Interviewer: The target is a bacterial DUF4926 domain-containing protein: MKMFDVVASLQDLPQQQVVKGQVGTVVEELDNDHVLVEFADVNGVAYAIATIPMGQLMKLKHAPA

The starting nanobody, numbered sequentially, is: QVQLQESGGGLVQAGGSLRLSCAASEHPDSFIFLGWFRQAPGKEREFVAAITWGGGRAYYADSVKGRFTISRDNAKRTQYLQMSSLKPEDTAVYYCAATDREVNLLRAENYNYWGQGTQVTVSS

Predicted starting complex, target first:
């Protein structure tokens, strides 16, 4: 996973205030196995910028996925 | 224990600039986010800015983007908030914060180290 990948959370992450299936963008690589992901609402306002293990993310393909 | 102390607050005219500092008694390698929050009277504490410890990348609330800059000096164990183009709505107590948890950096409840706050007042 790399900067600016579009990803979805594979499970609920309550400490990050992210629920399964929420879509975000990778904005920083923190460690070998963690990234910082920005989740924004339909108006583009971020509601979470959260540390997530890469194993809990799925890189999204472009449409028609 | 990590202790955080803000300084640099005060009274400033609209359009002016002010630099806040936050000194830490120690900088453990476990820190993940360093941040600033603010609270105006009668309002909830709101996110202003944060910087990641490892990568040093900065994140800002939309209301301050382009006007505020967060930075850090690890040798001095100090983080800074440079505030420019100040507006009366920026009037608040500003709090320095840090967390060693892998959490959402936008939420104040996710920070476990806090300063006492410094008052910033922007006059029209």
């Amino acid at each position: 996973m790399k900067m600016f990948d579009v990803v979805a959370s594979l499970q609920d992450l309550p400490q990050q205030q992210v629920v399964k299936g929420q879509v975000g963008t990778v904005v920083e690589e923190l460690d070998n196995d963690h990234v910082l992901v920005e989740f924004a609402d339909v108006n583009g306002v971020a509601y979470a910028i959260a540390t997530i293990p890469m194993g809990q993310l799925m890189k999204l393909k472009h449409a028609p996925a | 224990q990590v202790q955080l102390q803000e300084s640099g607050g005060g009274l400033v005219q609209a359009g002016g600039s002010l630099r806040l500092s936050c000194a830490a008694s120690e900088h453990p390698d476990s820190f993940i986010f360093l941040g600033w929050f603010r609270q105006a009277p009668g309002k909830e504490r709101e996110f202003v800015a944060a910087i990641t410890w490892g990568g040093g990348r900065a994140y800002y609330a939309d209301s301050v983007k382009g006007r505020f800059t967060i930075s850090r000096d690890n040798a001095k164990r100090t983080q800074y908030l440079q505030m420019s183009s100040l507006k009366p709505e920026d009037t608040a107590v500003y709090y320095c914060a840090a967390t060693d948890r892998e959490v959402n950096l936008l939420r104040a409840e996710n920070y476990n180290y806090w300063g006492q706050g410094t008052q910033v007042t922007v006059s029209s």

Designer: All structures here are modeled, so every effect on binding is a prediction rather than a measurement.

Interviewer: The first trial is G54S, in CDR2, where Gly54 has no steady target contact. Is predicted binding lost?

Designer: No, it's preserved. Ser54 only grazes target Leu30, apparently adding little, and binder Leu105 slips off target Leu36. The starting design remains the template that mutations build on.

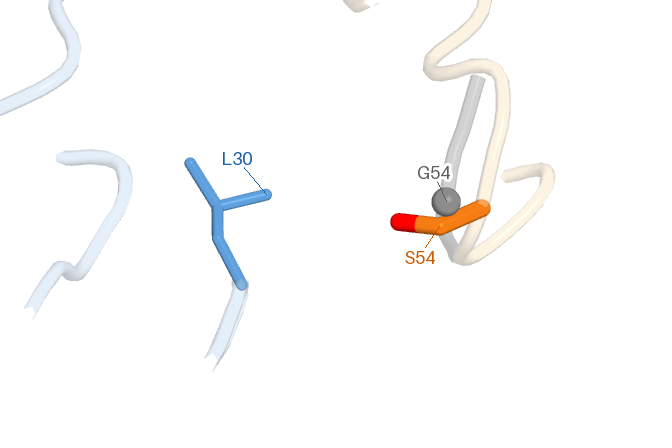
G54S beside target Leu30, with the old side chain gray, the new one orange and target residues blue. In every panel, a dashed line is a polar contact in that particular model; the text counts only contacts that most of the models share.

Interviewer: Assume G54P were introduced at that same glycine. Is binding predicted to drop?

Designer: No, it's predicted to stay level, so the template stands. Proline makes no steady contact either, and the loop seems to tolerate its rigidity.

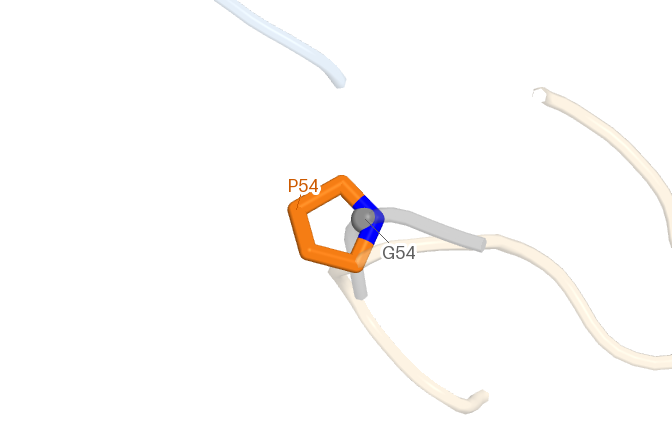
G54P, with no target residue close enough to draw.

Interviewer: Next is Y59M+L106I+R107Q. In CDR2, Tyr59 packs against target Val27, Leu36 and Ile49 and hydrogen-bonds to Glu28. In CDR3, Leu106 lies along target Ala46 through Ile49, and Arg107 against Gln17. Does predicted binding improve?

Designer: No, it declines sharply, and no reliable pose emerges. Losing the tyrosine's ring and hydroxyl could matter, as could reshaping the CDR3 side chains, but their effects can't be separated.

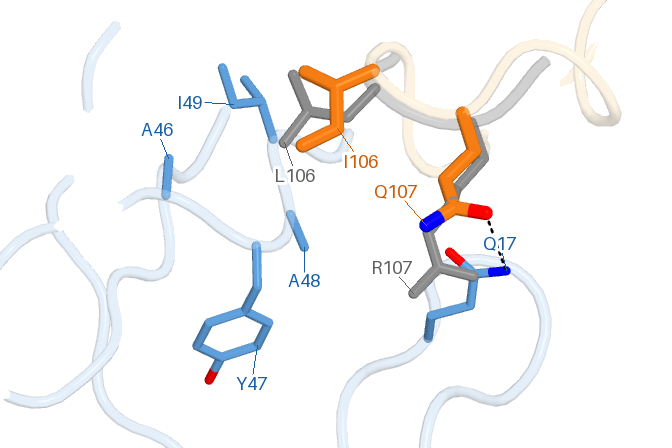
L106I+R107Q with target Gln17 and Ala46 through Ile49.

Interviewer: In F33Y+G54P+G55R, CDR1's Phe33 starts against target Leu36, Gly54 is free, and Gly55's backbone bonds to target Glu28. Is the predicted effect enhancing, neutral or detrimental?

Designer: Enhancing, and this becomes the template. Tyr33 keeps Leu36 and adds hydrogen bonds to target Thr51, backbone included. Arg55 meets target Glu28 and bonds to Glu29's backbone. Binder Glu109 gains a bond to Gln17, while Val103 loses its backbone pairing with Thr51. The added hydroxyl and a positive charge near acidic residues are both plausible contributors, but neither is isolated.

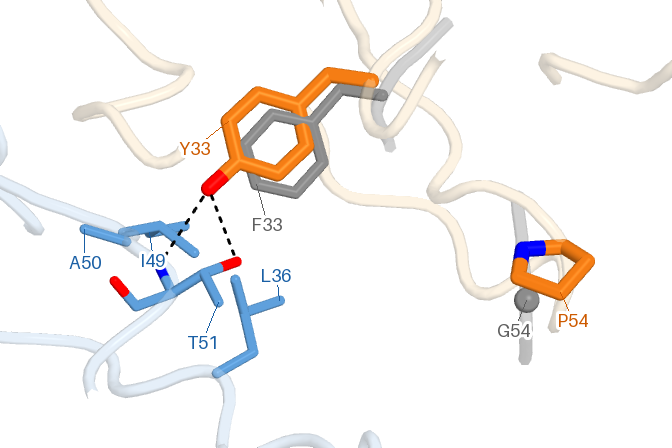
F33Y+G54P with target Leu36, Ile49, Ala50 and Thr51.

Interviewer: CDR3's Glu102 bonds to target His34, uses its backbone to bond to Gln15 and Gln16, and rests on Thr51. Is E102N a predicted improvement?

Designer: No, roughly equal, and it isn't kept. Asn102 retains Gln16 and Thr51 but drops the other bonds, suggesting that the negative charge is dispensable.

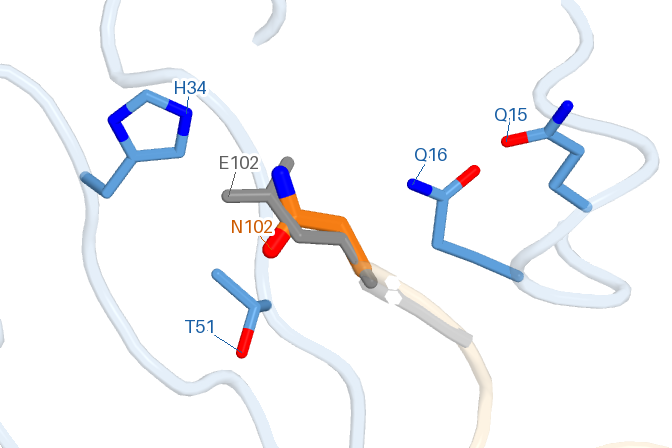
E102N with target Gln15, Gln16, His34 and Thr51.

Interviewer: Binder Leu105 packs against target Ile49 and pairs with its backbone. Is modeled binding lost with L105M?

Designer: No, it's gained, giving a new template. Met105 keeps both interactions and also reaches target Leu36, while binder Arg57 picks up Met3. The longer, flexible side chain probably fits this hydrophobic patch better.

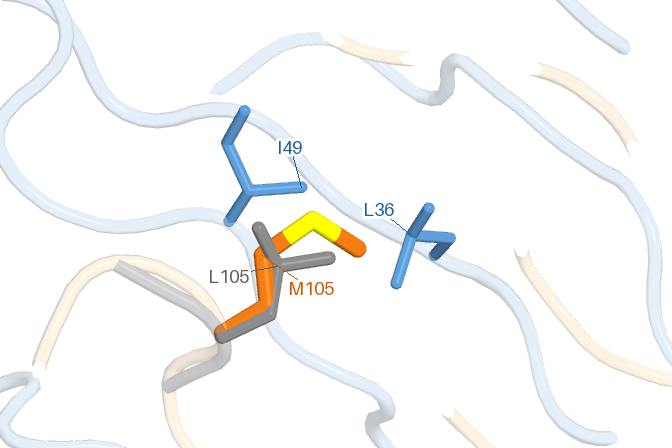
L105M with target Leu36 and Ile49.

Interviewer: Arg55 now only brushes target Glu28, Glu29 and Asp31, and Val103 skims Gln15, Gln16 and Ile49 through Thr51. Assume R55S+V103I were introduced. Is binding predicted to drop?

Designer: Yes, steeply. Ser55 bonds to Glu28 and Ile103 meets Gln15, but binder Met105 leaves Leu36, and Asn104 and Glu109 lose contacts with Gln17. Extra bulk at 103 may displace CDR3, though the lost charge could also matter.

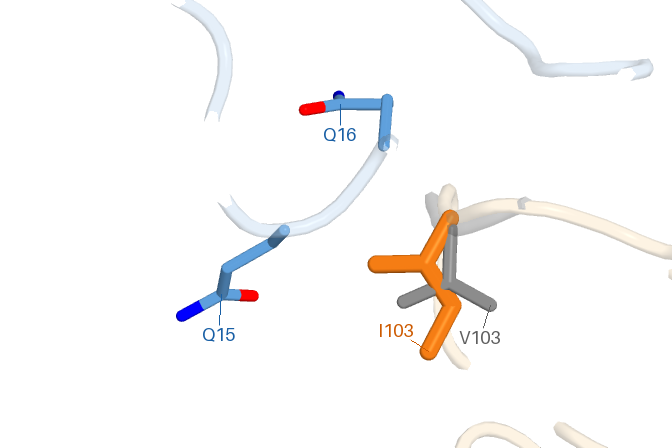
V103I with target Gln15 and Gln16.

Interviewer: Binder Thr52 touches and bonds to target Glu28. Asn104 sits against Gln16, Gln17 and Ala48, bonding to Gln17 and the backbones of Tyr47 and Ile49. Does T52N+N104I improve predicted binding?

Designer: No, it falls heavily, with no dependable pose. Isoleucine cannot reproduce the amide's hydrogen bonds, a likely cost, although T52N may share the blame.

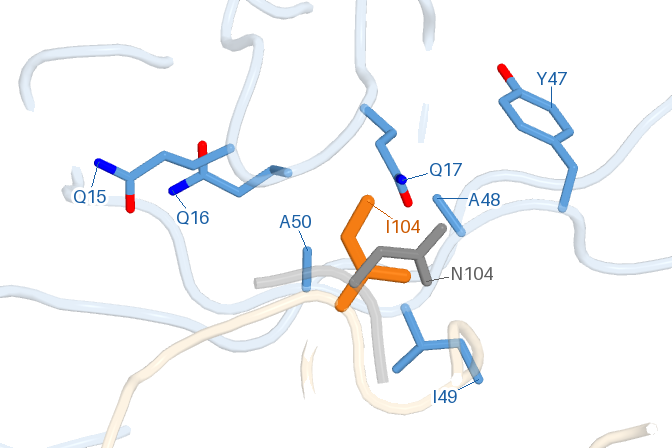
N104I laid onto the earlier pose, with target Gln15 through Gln17 and Tyr47 through Ala50.

Interviewer: Classify R57H+L106G+E109L. Arg57 rests on target Met3 and Glu28, Leu106 covers Ala46 through Ile49, and Glu109 bonds to Gln17.

Designer: Strongly detrimental in the prediction, and the complex has no convincing pose. Histidine shortens the reach, glycine removes a hydrophobic side chain, and leucine removes a polar partner. Any of these could contribute.

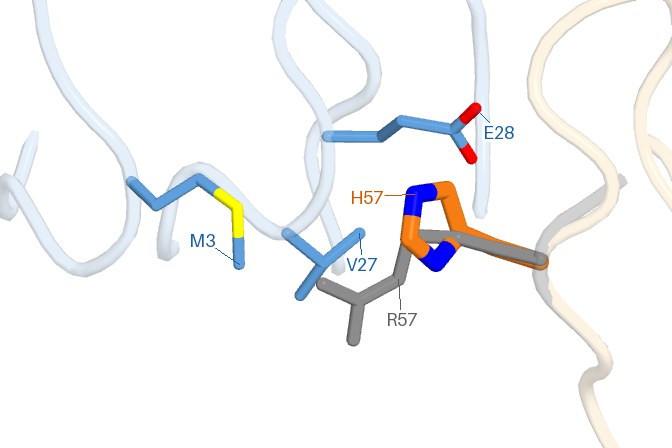
R57H laid onto the earlier pose, with target Met3, Val27 and Glu28.

Interviewer: Binder Arg107 makes only glancing contact with target Gln17. Is R107N predicted to improve on the template?

Designer: No, it's a large step backward. Asn107 packs against Gln17 and bonds to it, but binder Glu109 and Asn110 both lose their bonds to that residue. Arginine may support the loop arrangement that lets these neighbors engage.

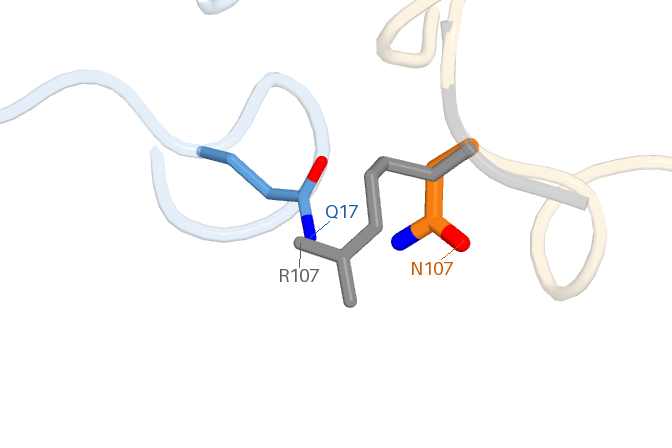
R107N with target Gln17.

Interviewer: Take I32V+Y59W+R107T. CDR1's Ile32 grazes target Thr51, and Arg107 grazes Gln17. Tyr59 covers Val27, Leu36 and Ile49, bonding to Glu28 and Val27's backbone. Is predicted binding lost?

Designer: Yes, it declines greatly. Val32 still grazes Thr51, and Trp59 keeps the packing but neither hydrogen bond. Thr107 bonds to Gln17 while binder Glu109 and Asn110 let go, echoing R107N. Both polar losses are plausible causes.

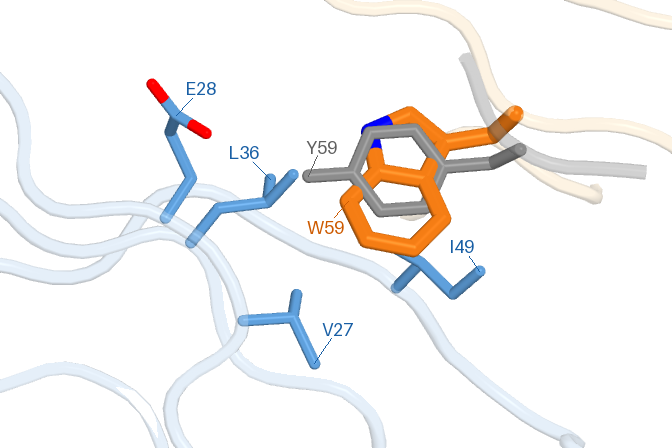
Y59W with target Val27, Glu28, Leu36 and Ile49.

Interviewer: Assume R57Y+V103N+R107L were introduced. Arg57 lies on target Met3 and Glu28, while Val103 and Arg107 make their light contacts. Is binding predicted to drop?

Designer: Yes, by a wide margin. Tyr57 settles on target Val27, Glu28 and Leu36, while binder Tyr59 loses its Val27 packing and Glu28 bond, so the rings may compete. Asn103 stays peripheral and Leu107 meets Gln17. No single mutation is shown to be responsible.

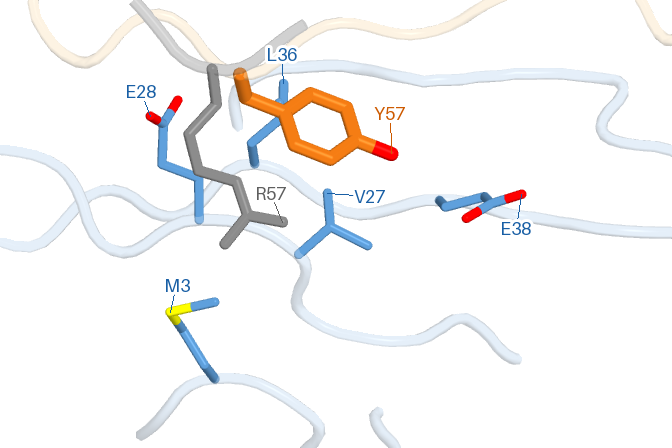
R57Y with target Met3, Val27, Glu28, Leu36 and Glu38.

Interviewer: Tyr33 engages target Leu36 and Thr51, Glu102 engages Gln16, His34 and Thr51, and Asn104 bonds to Gln17, Tyr47 and Ile49. Does Y33D+E102Q+N104Q improve modeled binding?

Designer: No, it's far weaker, without a trustworthy pose. Aspartate puts charge where a ring met Leu36, and Gln104 may be too long for asparagine's bonding geometry. Both explanations are tentative.

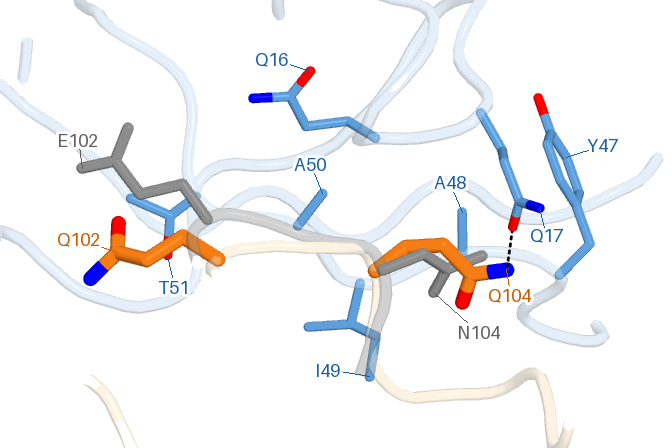
N104Q+E102Q with target Gln16, Gln17 and Tyr47 through Thr51.

Interviewer: How would you classify Y59F+M105A+L106M? Tyr59 and Met105 share target Leu36 and Ile49, Tyr59 also bonds to Val27 and Glu28, and Leu106 spans Ala46 through Ile49.

Designer: It's predicted to be very detrimental. Phe59 packs but lacks the bonding hydroxyl, Ala105 keeps only the backbone pairing, and Met106 retains leucine's contacts. The first two look more costly, though that is inference.

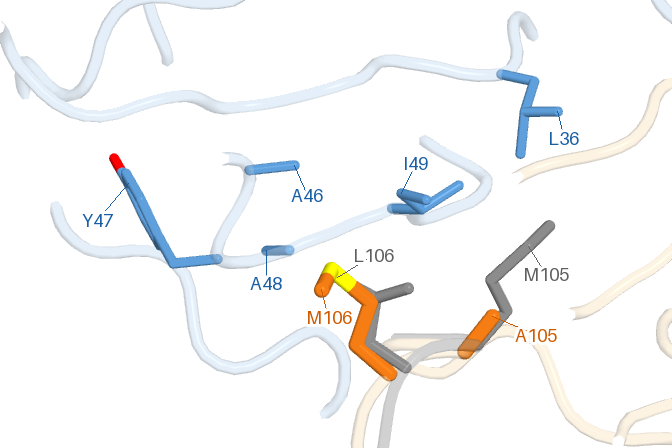
L106M+M105A with target Leu36 and Ala46 through Ile49.

Interviewer: Leu106 lies across that same target strand. Is L106V alone a predicted improvement?

Designer: No, a major step backward. Val106 reaches only Ile49, and binder Arg57 loses target Met3. Valine is hydrophobic too, but seems too short to cover the strand.

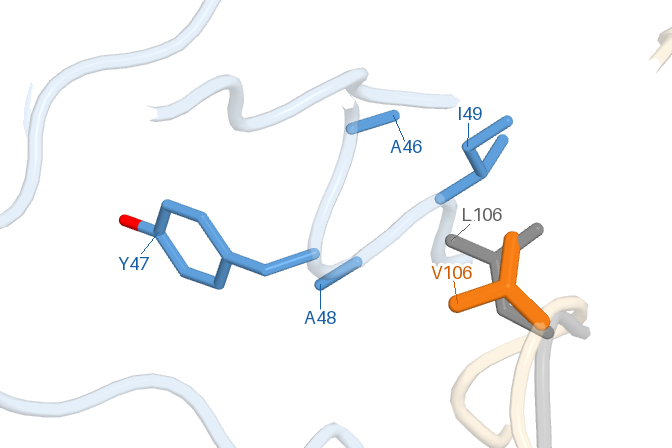
L106V with target Ala46 through Ile49.

Interviewer: Glu102 bonds to target Gln16 and His34 and touches Thr51, while Val103 only skims the surface. Is predicted binding lost with E102D+V103L?

Designer: Yes, much of it. Asp102 trades those bonds for one to Thr51, and Leu103 meets Gln15. As with R55S+V103I, binder Met105 leaves Leu36, and Asn104 and Glu109 lose Gln17 contacts. That repetition suggests crowding at 103, without proving it.

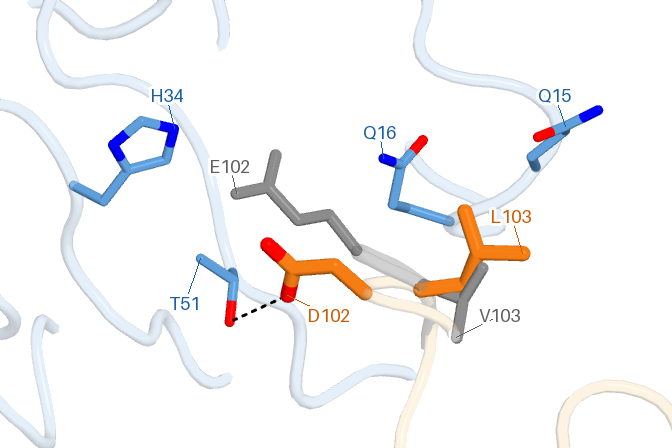
E102D+V103L with target Gln15, Gln16, His34 and Thr51.

Interviewer: Assume A58G+E102N were introduced. CDR2's Ala58 has no steady target contact, and Glu102 engages Gln16, His34 and Thr51. Is binding predicted to drop?

Designer: No, it's predicted to rise, and both mutations are kept. Gly58 makes no steady contact and Asn102 retains all three partners, so contacts don't explain the gain. E102N alone was neutral on an earlier template, so Gly58, the Met105 background or their combination may matter.

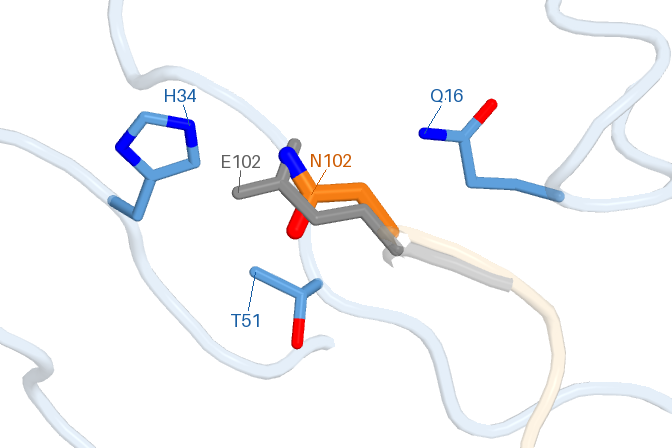
E102N with target Gln16, His34 and Thr51.

Interviewer: Which design is best overall?

Designer: That one, carrying F33Y+G54P+G55R+A58G+E102N+L105M. It has a confidently modeled interface and is predicted to bind far better than the start: QVQLQESGGGLVQAGGSLRLSCAASEHPDSFIYLGWFRQAPGKEREFVAAITWPRGRGYYADSVKGRFTISRDNAKRTQYLQMSSLKPEDTAVYYCAATDRNVNMLRAENYNYWGQGTQVTVSS

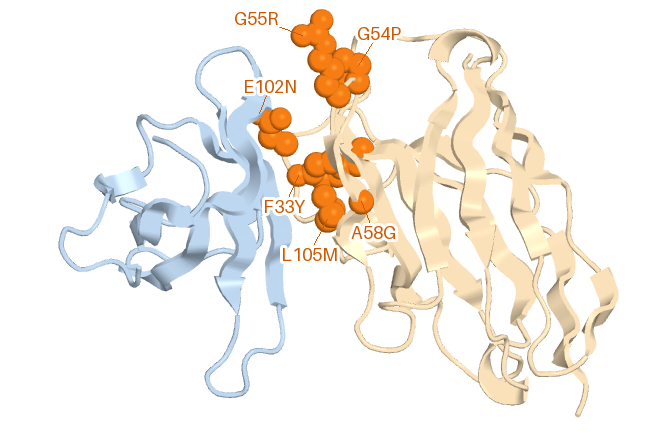
The final complex, with the target pale blue, the binder pale orange and the changed side chains as orange spheres.

Interviewer: What does this target want from a binder?

Designer: The predictions favor hydrophobic cover over target Leu36 and Ala46 through Ile49, edged with hydrogen bonds. Methionine at binder position 105 and leucine at 106 supply the reach, with the backbone at 105 pairing with Ile49. Tyrosines at 33 and 59 combine packing with bonds to target Thr51 and Glu28, and Thr52 also holds Glu28. Asn104's short amide ties the target strand to Gln17, which binder Glu109 and Asn110 also engage. Position 102 accepts asparagine, and 54 tolerates serine or proline.

The predictions argue against shortening 106 or replacing Arg107, despite its light contact. Less certainly, since these mutations come in combinations, they disfavor enlarging Val103, replacing Asn104 or Arg57, and removing Tyr59's hydroxyl.